# Fitting a minibinder to a helical site with oily and charged side chains

How does a small protein cover exposed hydrocarbon without stranding the charges beside it? That is the problem posed by this site on a restriction endonuclease type II-like domain-containing protein from Pseudonocardiaceae. Its helices display aliphatic and aromatic side chains among arginines and acids, which are costly to strip of water unless they find polar partners.

Target sequence: MGVRVAAQRLDEVDGMAESILETAGRLALADASVPAPTAQYVVAAPGGRIIARLDAAYPTLRTGIEYDGRRVHDAPQALYRDRERQNALVALGWTILRYTWWDVIEDPARFVASVRNALQPRQGLRSI

Starting 92-residue minibinder: MKTRTELLVEFTEQTAKFFELMKEVVKESDDKELKKEFKQMLKASKSFLKKNVAKSIKKISSKEPQRVLDTQRFILIKYANLLIKIIEKKLQ

Folding the sequences together gives this model.
Amino acid sequence: MGVRVAAQRLDEVDGMAESILETAGRLALADASVPAPTAQYVVAAPGGRIIARLDAAYPTLRTGIEYDGRRVHDAPQALYRDRERQNALVALGWTILRYTWWDVIEDPARFVASVRNALQPRQGLRSI
Amino acid sequence: MKTRTELLVEFTEQTAKFFELMKEVVKESDDKELKKEFKQMLKASKSFLKKNVAKSIKKISSKEPQRVLDTQRFILIKYANLLIKIIEKKLQ
Repeated sequence: MGVRVAAQRLDEVDGMAESILETAGRLALADASVPAPTAQYVVAAPGGRIIARLDAAYPTLRTGIEYDGRRVHDAPQALYRDRERQNALVALGWTILRYTWWDVIEDPARFVASVRNALQPRQGLRSI
Repeated sequence: MKTRTELLVEFTEQTAKFFELMKEVVKESDDKELKKEFKQMLKASKSFLKKNVAKSIKKISSKEPQRVLDTQRFILIKYANLLIKIIEKKLQ
């Protein structure tokens, strides 16, 4: 009984932390006059299969943002599923930026600079 | 599309809900030092909480947005560090 309740509490904490990150990220971008991203953007394959729901996106730039609300890294199985999802997004031409709690809450100026850089046109000197 | 003030109000409300959840998580812990640390953290944040009564959060967010933002970030960092300690103890 107590063990199941404790696990449910930690799941609630993780969900609330992710919600806080989404709001904090939107606020930091707005404060820096970075264009507002589209929230909760669904990426679908040409046949209609849902590939991912991105926390935030700039669809015209095929650039997505995902927030990780967890304080501790997940089990390996979650990592493998992330890889398959990530490969599918790359195949559709998406760039996905991932940010942790610390990236957004502790250093919002660095978070904003990272997003702004990803939105800038290339000059042909970068290799990724 | 939400304004900066609306986002600040939402951020403050989410932080308050997170605080209420943290109270429940700390209550379920049998770690006396952890409970003492939470109590000290609450005392340190008390002056801001008193000034940000729910009815005045929108007004304060409009007039002093950076102060609201800085205070909420400070509180969140403190709660996150406490949460990490709780998770580490439950995993042991």

Every structure here is computed, and each verdict on binding comes from a prediction of the interface, not a measurement. All mutations are in the binder, and each variant is compared with its parent, the best design up to that point.

## 1. What does F11Y+L69F do?

Predicted affinity falls. Binder Tyr11 keeps phenylalanine's contacts with target Ile20 and Ala24 and adds Leu27, which Phe69 touches just as leucine did. Meanwhile, binder Glu10 loses its hydrogen bond to target Thr23. The added bulk may crowd this patch, but neither mutation can be singled out. The starting design remains the parent.

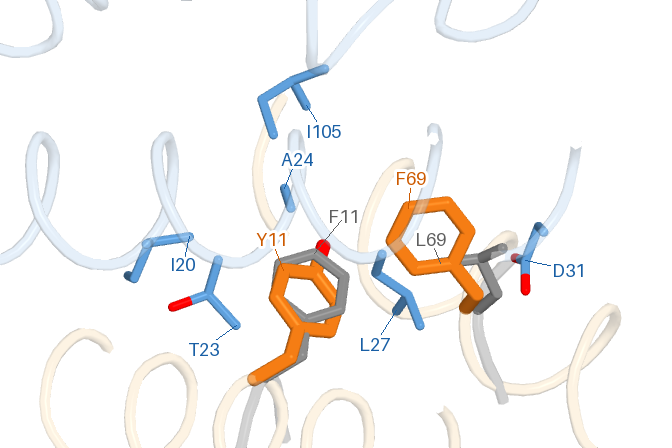
F11Y+L69F near target Ile20, Ala24 and Leu27, with old side chains in gray, new ones in orange and target residues in blue. The close-ups each come from a single predicted structure, whose polar contacts are dashed; only those that persist from model to model count as bonds in the text.

## 2. How does L21R+V25L+I87K fare?

This variant is predicted to strengthen binding and becomes the parent. Binder Leu21 lay against target Glu12, Val13 and Met16; arginine keeps Met16 and forms a salt bridge with Glu12. On the binder's third helix, Lys87 trades isoleucine's contact with target Leu10 for a salt bridge to Asp14. Binder Leu25, like valine, rests on target Arg9. Pairing the two acids plausibly helps, though the mutations share the credit.

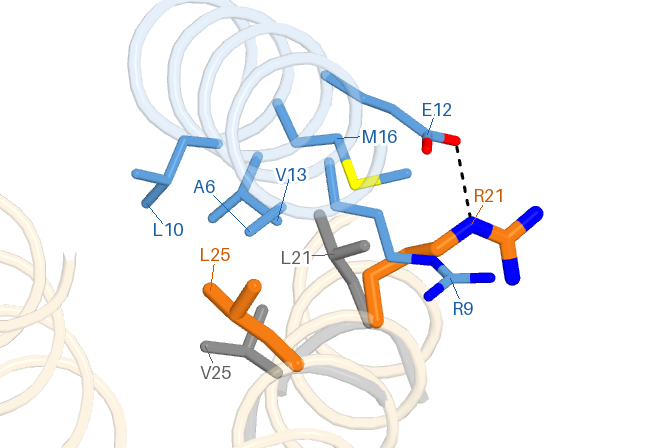
L21R and V25L beside target Arg9, Glu12, Val13 and Met16.

## 3. What follows from E24G+L76M?

The pair is predicted to destabilize the complex and is dropped. Binder Leu76 sits against target Ile20, Trp101 and Ile105, and methionine loses Ile105. Binder residue 24 only grazes target Arg9 before and after, but glycine generally makes a helix less stable. Either change could be responsible.

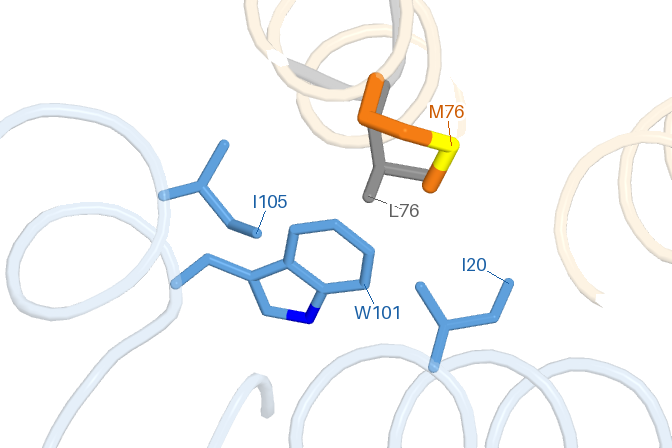
L76M with target Ile20, Trp101 and Ile105.

## 4. Does L69Q make a difference?

Predicted affinity is essentially unchanged, so the parent stays. Binder Gln69 preserves leucine's contact with target Leu27 and adds a hydrogen bond to Asp31. That bond may merely repay the cost of taking both polar groups out of water.

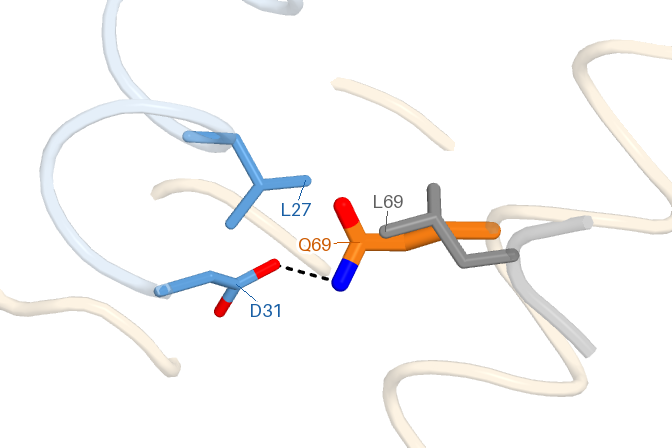
L69Q next to target Leu27 and Asp31.

## 5. What happens with L25F+E28W?

These mutations are predicted to weaken binding and are not kept. Binder Phe25 extends from target Arg9 to Leu10 and Val13, while Trp28 reaches target Met1 and Ala6. However, binder Glu28's salt bridge to target Arg9 disappears, and binder Arg21 now lies near that same positive charge. The extra packing may not offset the poorer charge balance.

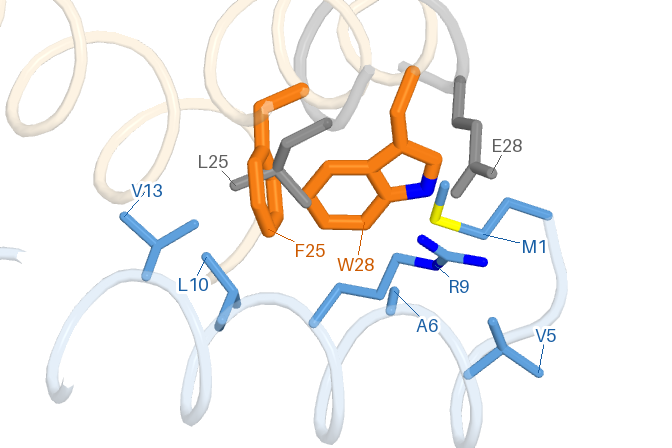
L25F+E28W among target Met1, Ala6, Arg9, Leu10 and Val13.

## 6. What comes of T3I+F18G+K27E?

Predicted affinity falls sharply, and the parent is retained. The variant cannot be placed reliably on the target. In the parent, binder Thr3 and Lys27 make no lasting contact, whereas Phe18 lies against target Val13 and Ile20. Losing that ring is the likeliest cause, although this variant does not isolate it.

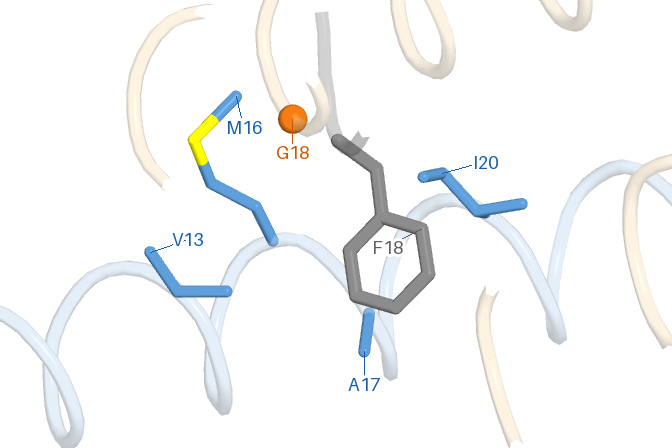
F18G with target Val13, Met16, Ala17 and Ile20.

## 7. Where does L69Q+A80L lead?

The combination is predicted to stabilize the complex, and both mutations pass into the new parent. Binder Ala80 touched target Trp101 and Trp102; leucine keeps Trp101 and reaches target Leu21. Binder Asn81 gains a hydrogen bond to target Trp102, while Gln69 only brushes target Leu27 and Asp31. Since L69Q alone was neutral, the gain points to A80L, probably through better filling of a hydrophobic space.

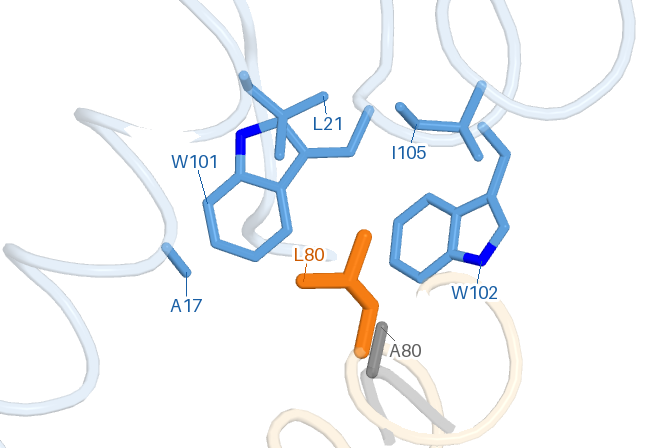
A80L amid target Leu21, Trp101, Trp102 and Ile105.

## 8. What is the effect of Q72M+L83G+K90Y?

A large drop in predicted affinity rules this variant out. Binder Gly83 gives up leucine's contact with target Val13, and Tyr90 meets target Ala6 where lysine met Leu10. Binder residue 72 has no stable contact in either form. The contacts just gained by binder Leu80 and Asn81 also vanish. A cavity and a looser helix at Gly83 could explain this, but its share is unknown.

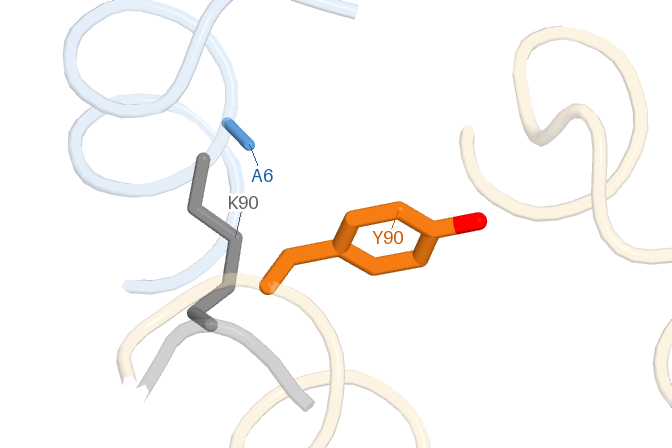
K90Y near target Ala6, with the old binder laid onto the new pose.

## 9. What does F18G do alone?

It is predicted to weaken binding severely and is discarded. In this parent, binder Phe18 spans target Val13, Met16, Ala17 and Ile20. With glycine, no dependable model of the complex emerges. The ring appears to anchor the binder's first helix, and its removal could by itself account for variant 6.

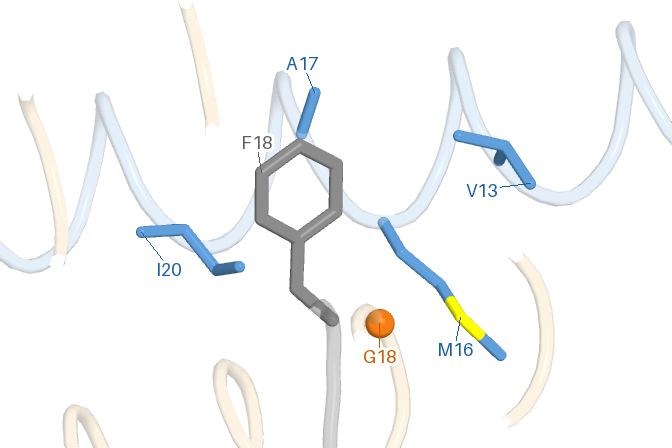
F18G against target Val13, Met16, Ala17 and Ile20.

## 10. How does K51N+L76Y compare?

Predicted affinity falls, leaving the parent in place. Binder residue 51, on the second helix, holds no contact with the target either way. Binder Tyr76 retains leucine's contacts with target Ile20 and Ile105 and hydrogen-bonds to the Ala17 backbone. Yet binder Leu80 loses target Leu21, and binder Asn81 loses its bond to target Trp102, suggesting that the ring displaces its neighbors.

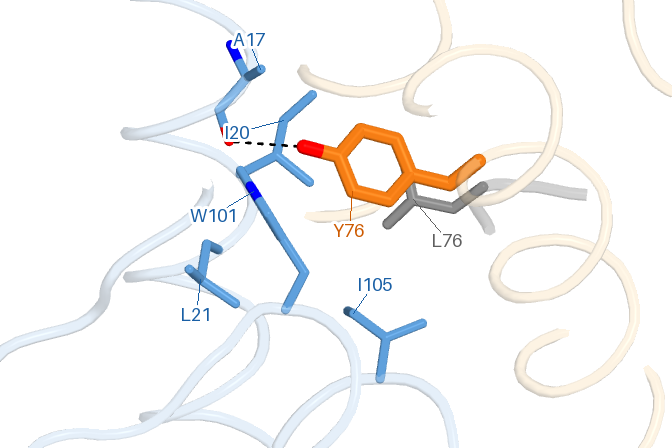
L76Y among target Ala17, Ile20, Leu21 and Ile105.

## 11. What changes with K2A+R4N+Q69L?

Predicted affinity holds about steady, and the variant is not adopted. Binder Ala2 removes a positive charge near target Arg26. Binder Asn4 replaces arginine's salt bridge to target Asp31 with a hydrogen bond, and Leu69 again settles on target Leu27. Gains and losses may cancel, or this end of the interface may simply be tolerant.

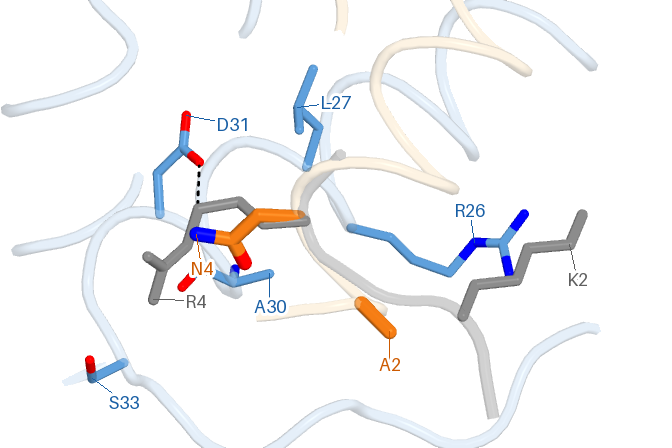
R4N and K2A near target Arg26, Ala30 and Asp31.

## 12. What does L76Y do by itself?

The mutation is predicted to destabilize the complex and is set aside. Binder Tyr76 again touches target Ile20 and Ile105 and bonds to the Ala17 backbone, with the same losses at binder Leu80 and Asn81. K51N is therefore not needed to explain variant 10. The new hydrogen bond seems to cost more in surrounding fit than it returns.

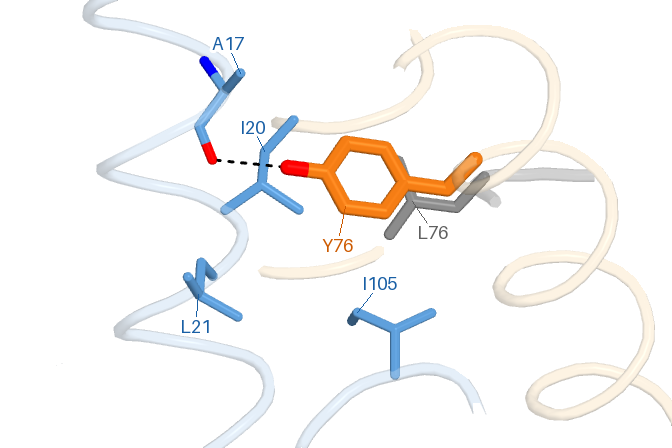
L76Y with target Ala17, Ile20, Leu21 and Ile105.

## 13. How does F18L perform?

Predicted affinity falls steeply, so phenylalanine stays. Binder Leu18 still reaches target Met16 and Ile20 but misses Val13 and Ala17, and binder Thr15, Leu80 and Asn81 lose contacts too. Taken with the glycine result, this suggests that the position needs the ring's breadth as well as its hydrophobicity.

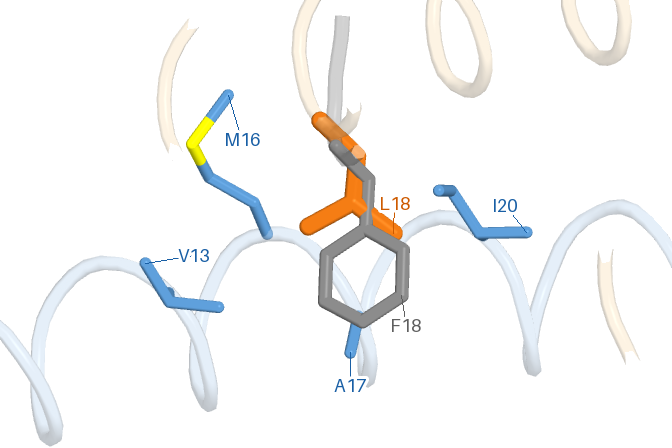
F18L facing target Val13, Met16, Ala17 and Ile20.

## 14. What results from M22F?

Predicted affinity rises, making this variant the parent. Binder residue 22 touches target Val13 both before and after, while binder Thr15 and Glu28 lose packing against target Ile20 and Arg9, respectively. These contacts do not explain the gain. Possibly a rigid ring covers the valine with less loss of freedom than flexible methionine.

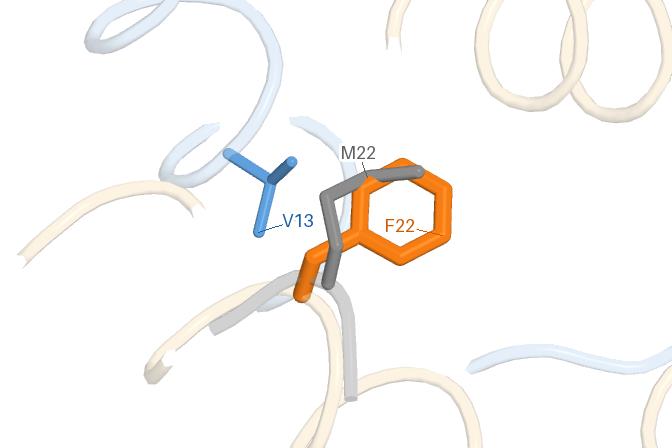
M22F beside target Val13.

## 15. What about L7Y+L8D+F22H?

The trio is predicted to destabilize the complex greatly and is rejected. No trustworthy pose is found. In the parent, binder Leu7 covers target Arg26 and Leu27, Leu8 also meets Leu27, and Phe22 meets Val13. All three hydrophobic contacts receive more polar side chains, one of them charged, so the blame cannot be divided.

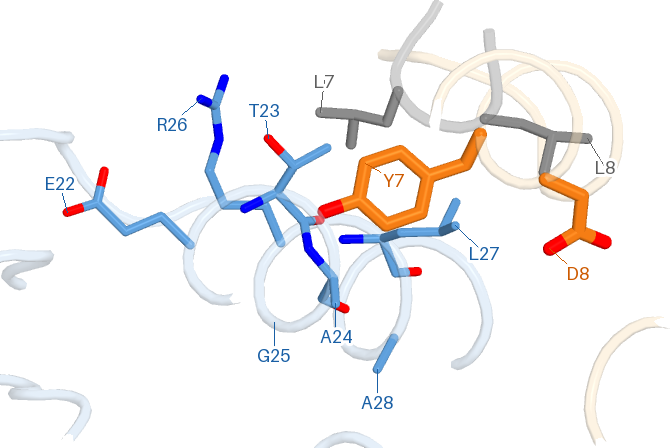
L7Y and L8D near target Arg26 and Leu27, with the variant laid onto the earlier design's pose.

## 16. How does L76Y behave alongside Phe22?

It is predicted to weaken binding, and the parent stands. The binder shifts on the target, leaving Tyr76 without a steady contact where leucine met target Ile20 and Ile105. Binder Arg4 loses its packing on target Ala30 and Asp31, and binder Leu8 leaves target Leu27. As before, tyrosine seems too bulky for the original fit.

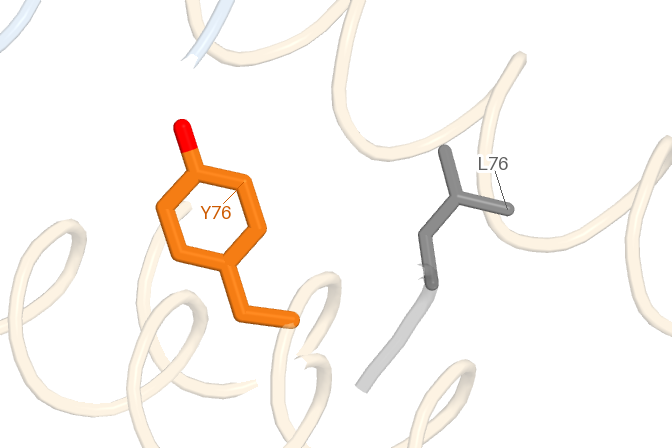
L76Y with the old binder laid onto the new pose, where no target residue is close enough to be drawn.

## What does this target want from a binder?

The best design is variant 14, which carries L21R+M22F+V25L+L69Q+A80L+I87K. Its interface is modelled with confidence, and its predicted affinity is far above that of the start.

Final sequence: MKTRTELLVEFTEQTAKFFERFKELVKESDDKELKKEFKQMLKASKSFLKKNVAKSIKKISSKEPQRVQDTQRFILIKYLNLLIKIKEKKLQ

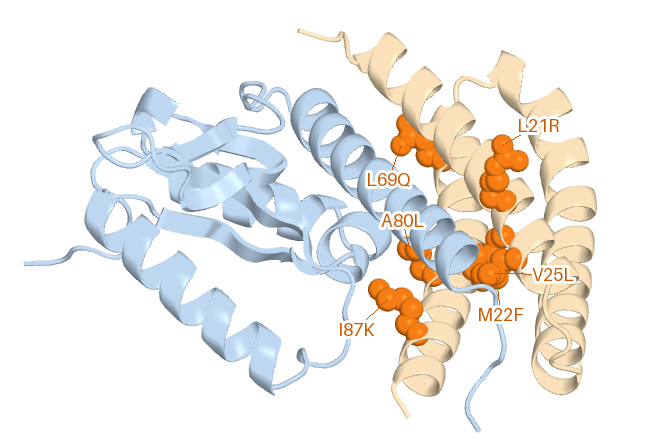
The final complex, with the target in pale blue, the binder in pale orange and side chains that differ from the start as orange spheres.

The predictions favor a closely fitted hydrophobic center. On the binder's first helix, that means Phe18 across target Val13, Met16, Ala17 and Ile20, with Phe22 also on Val13. On its third helix, it means Leu76 against target Ile20 and Ile105, and Leu80 against Trp101. Binder Leu7, Leu8, Phe11 and Leu83 extend this surface, though they were changed only in combinations.

Around the center, the predictions favor complementary charges, also on evidence from combined mutations: binder Arg21 for target Glu12, binder Lys87 for target Asp14, and binder Glu28 for target Arg9. Binder position 69 accepts either leucine or glutamine.

They argue against shrinking binder Phe18, putting tyrosine at 76 and, less directly, introducing glycine or polar groups at hydrophobic contacts. On this target, an added hydrogen bond or a larger side chain appears useful only when the neighboring fit survives.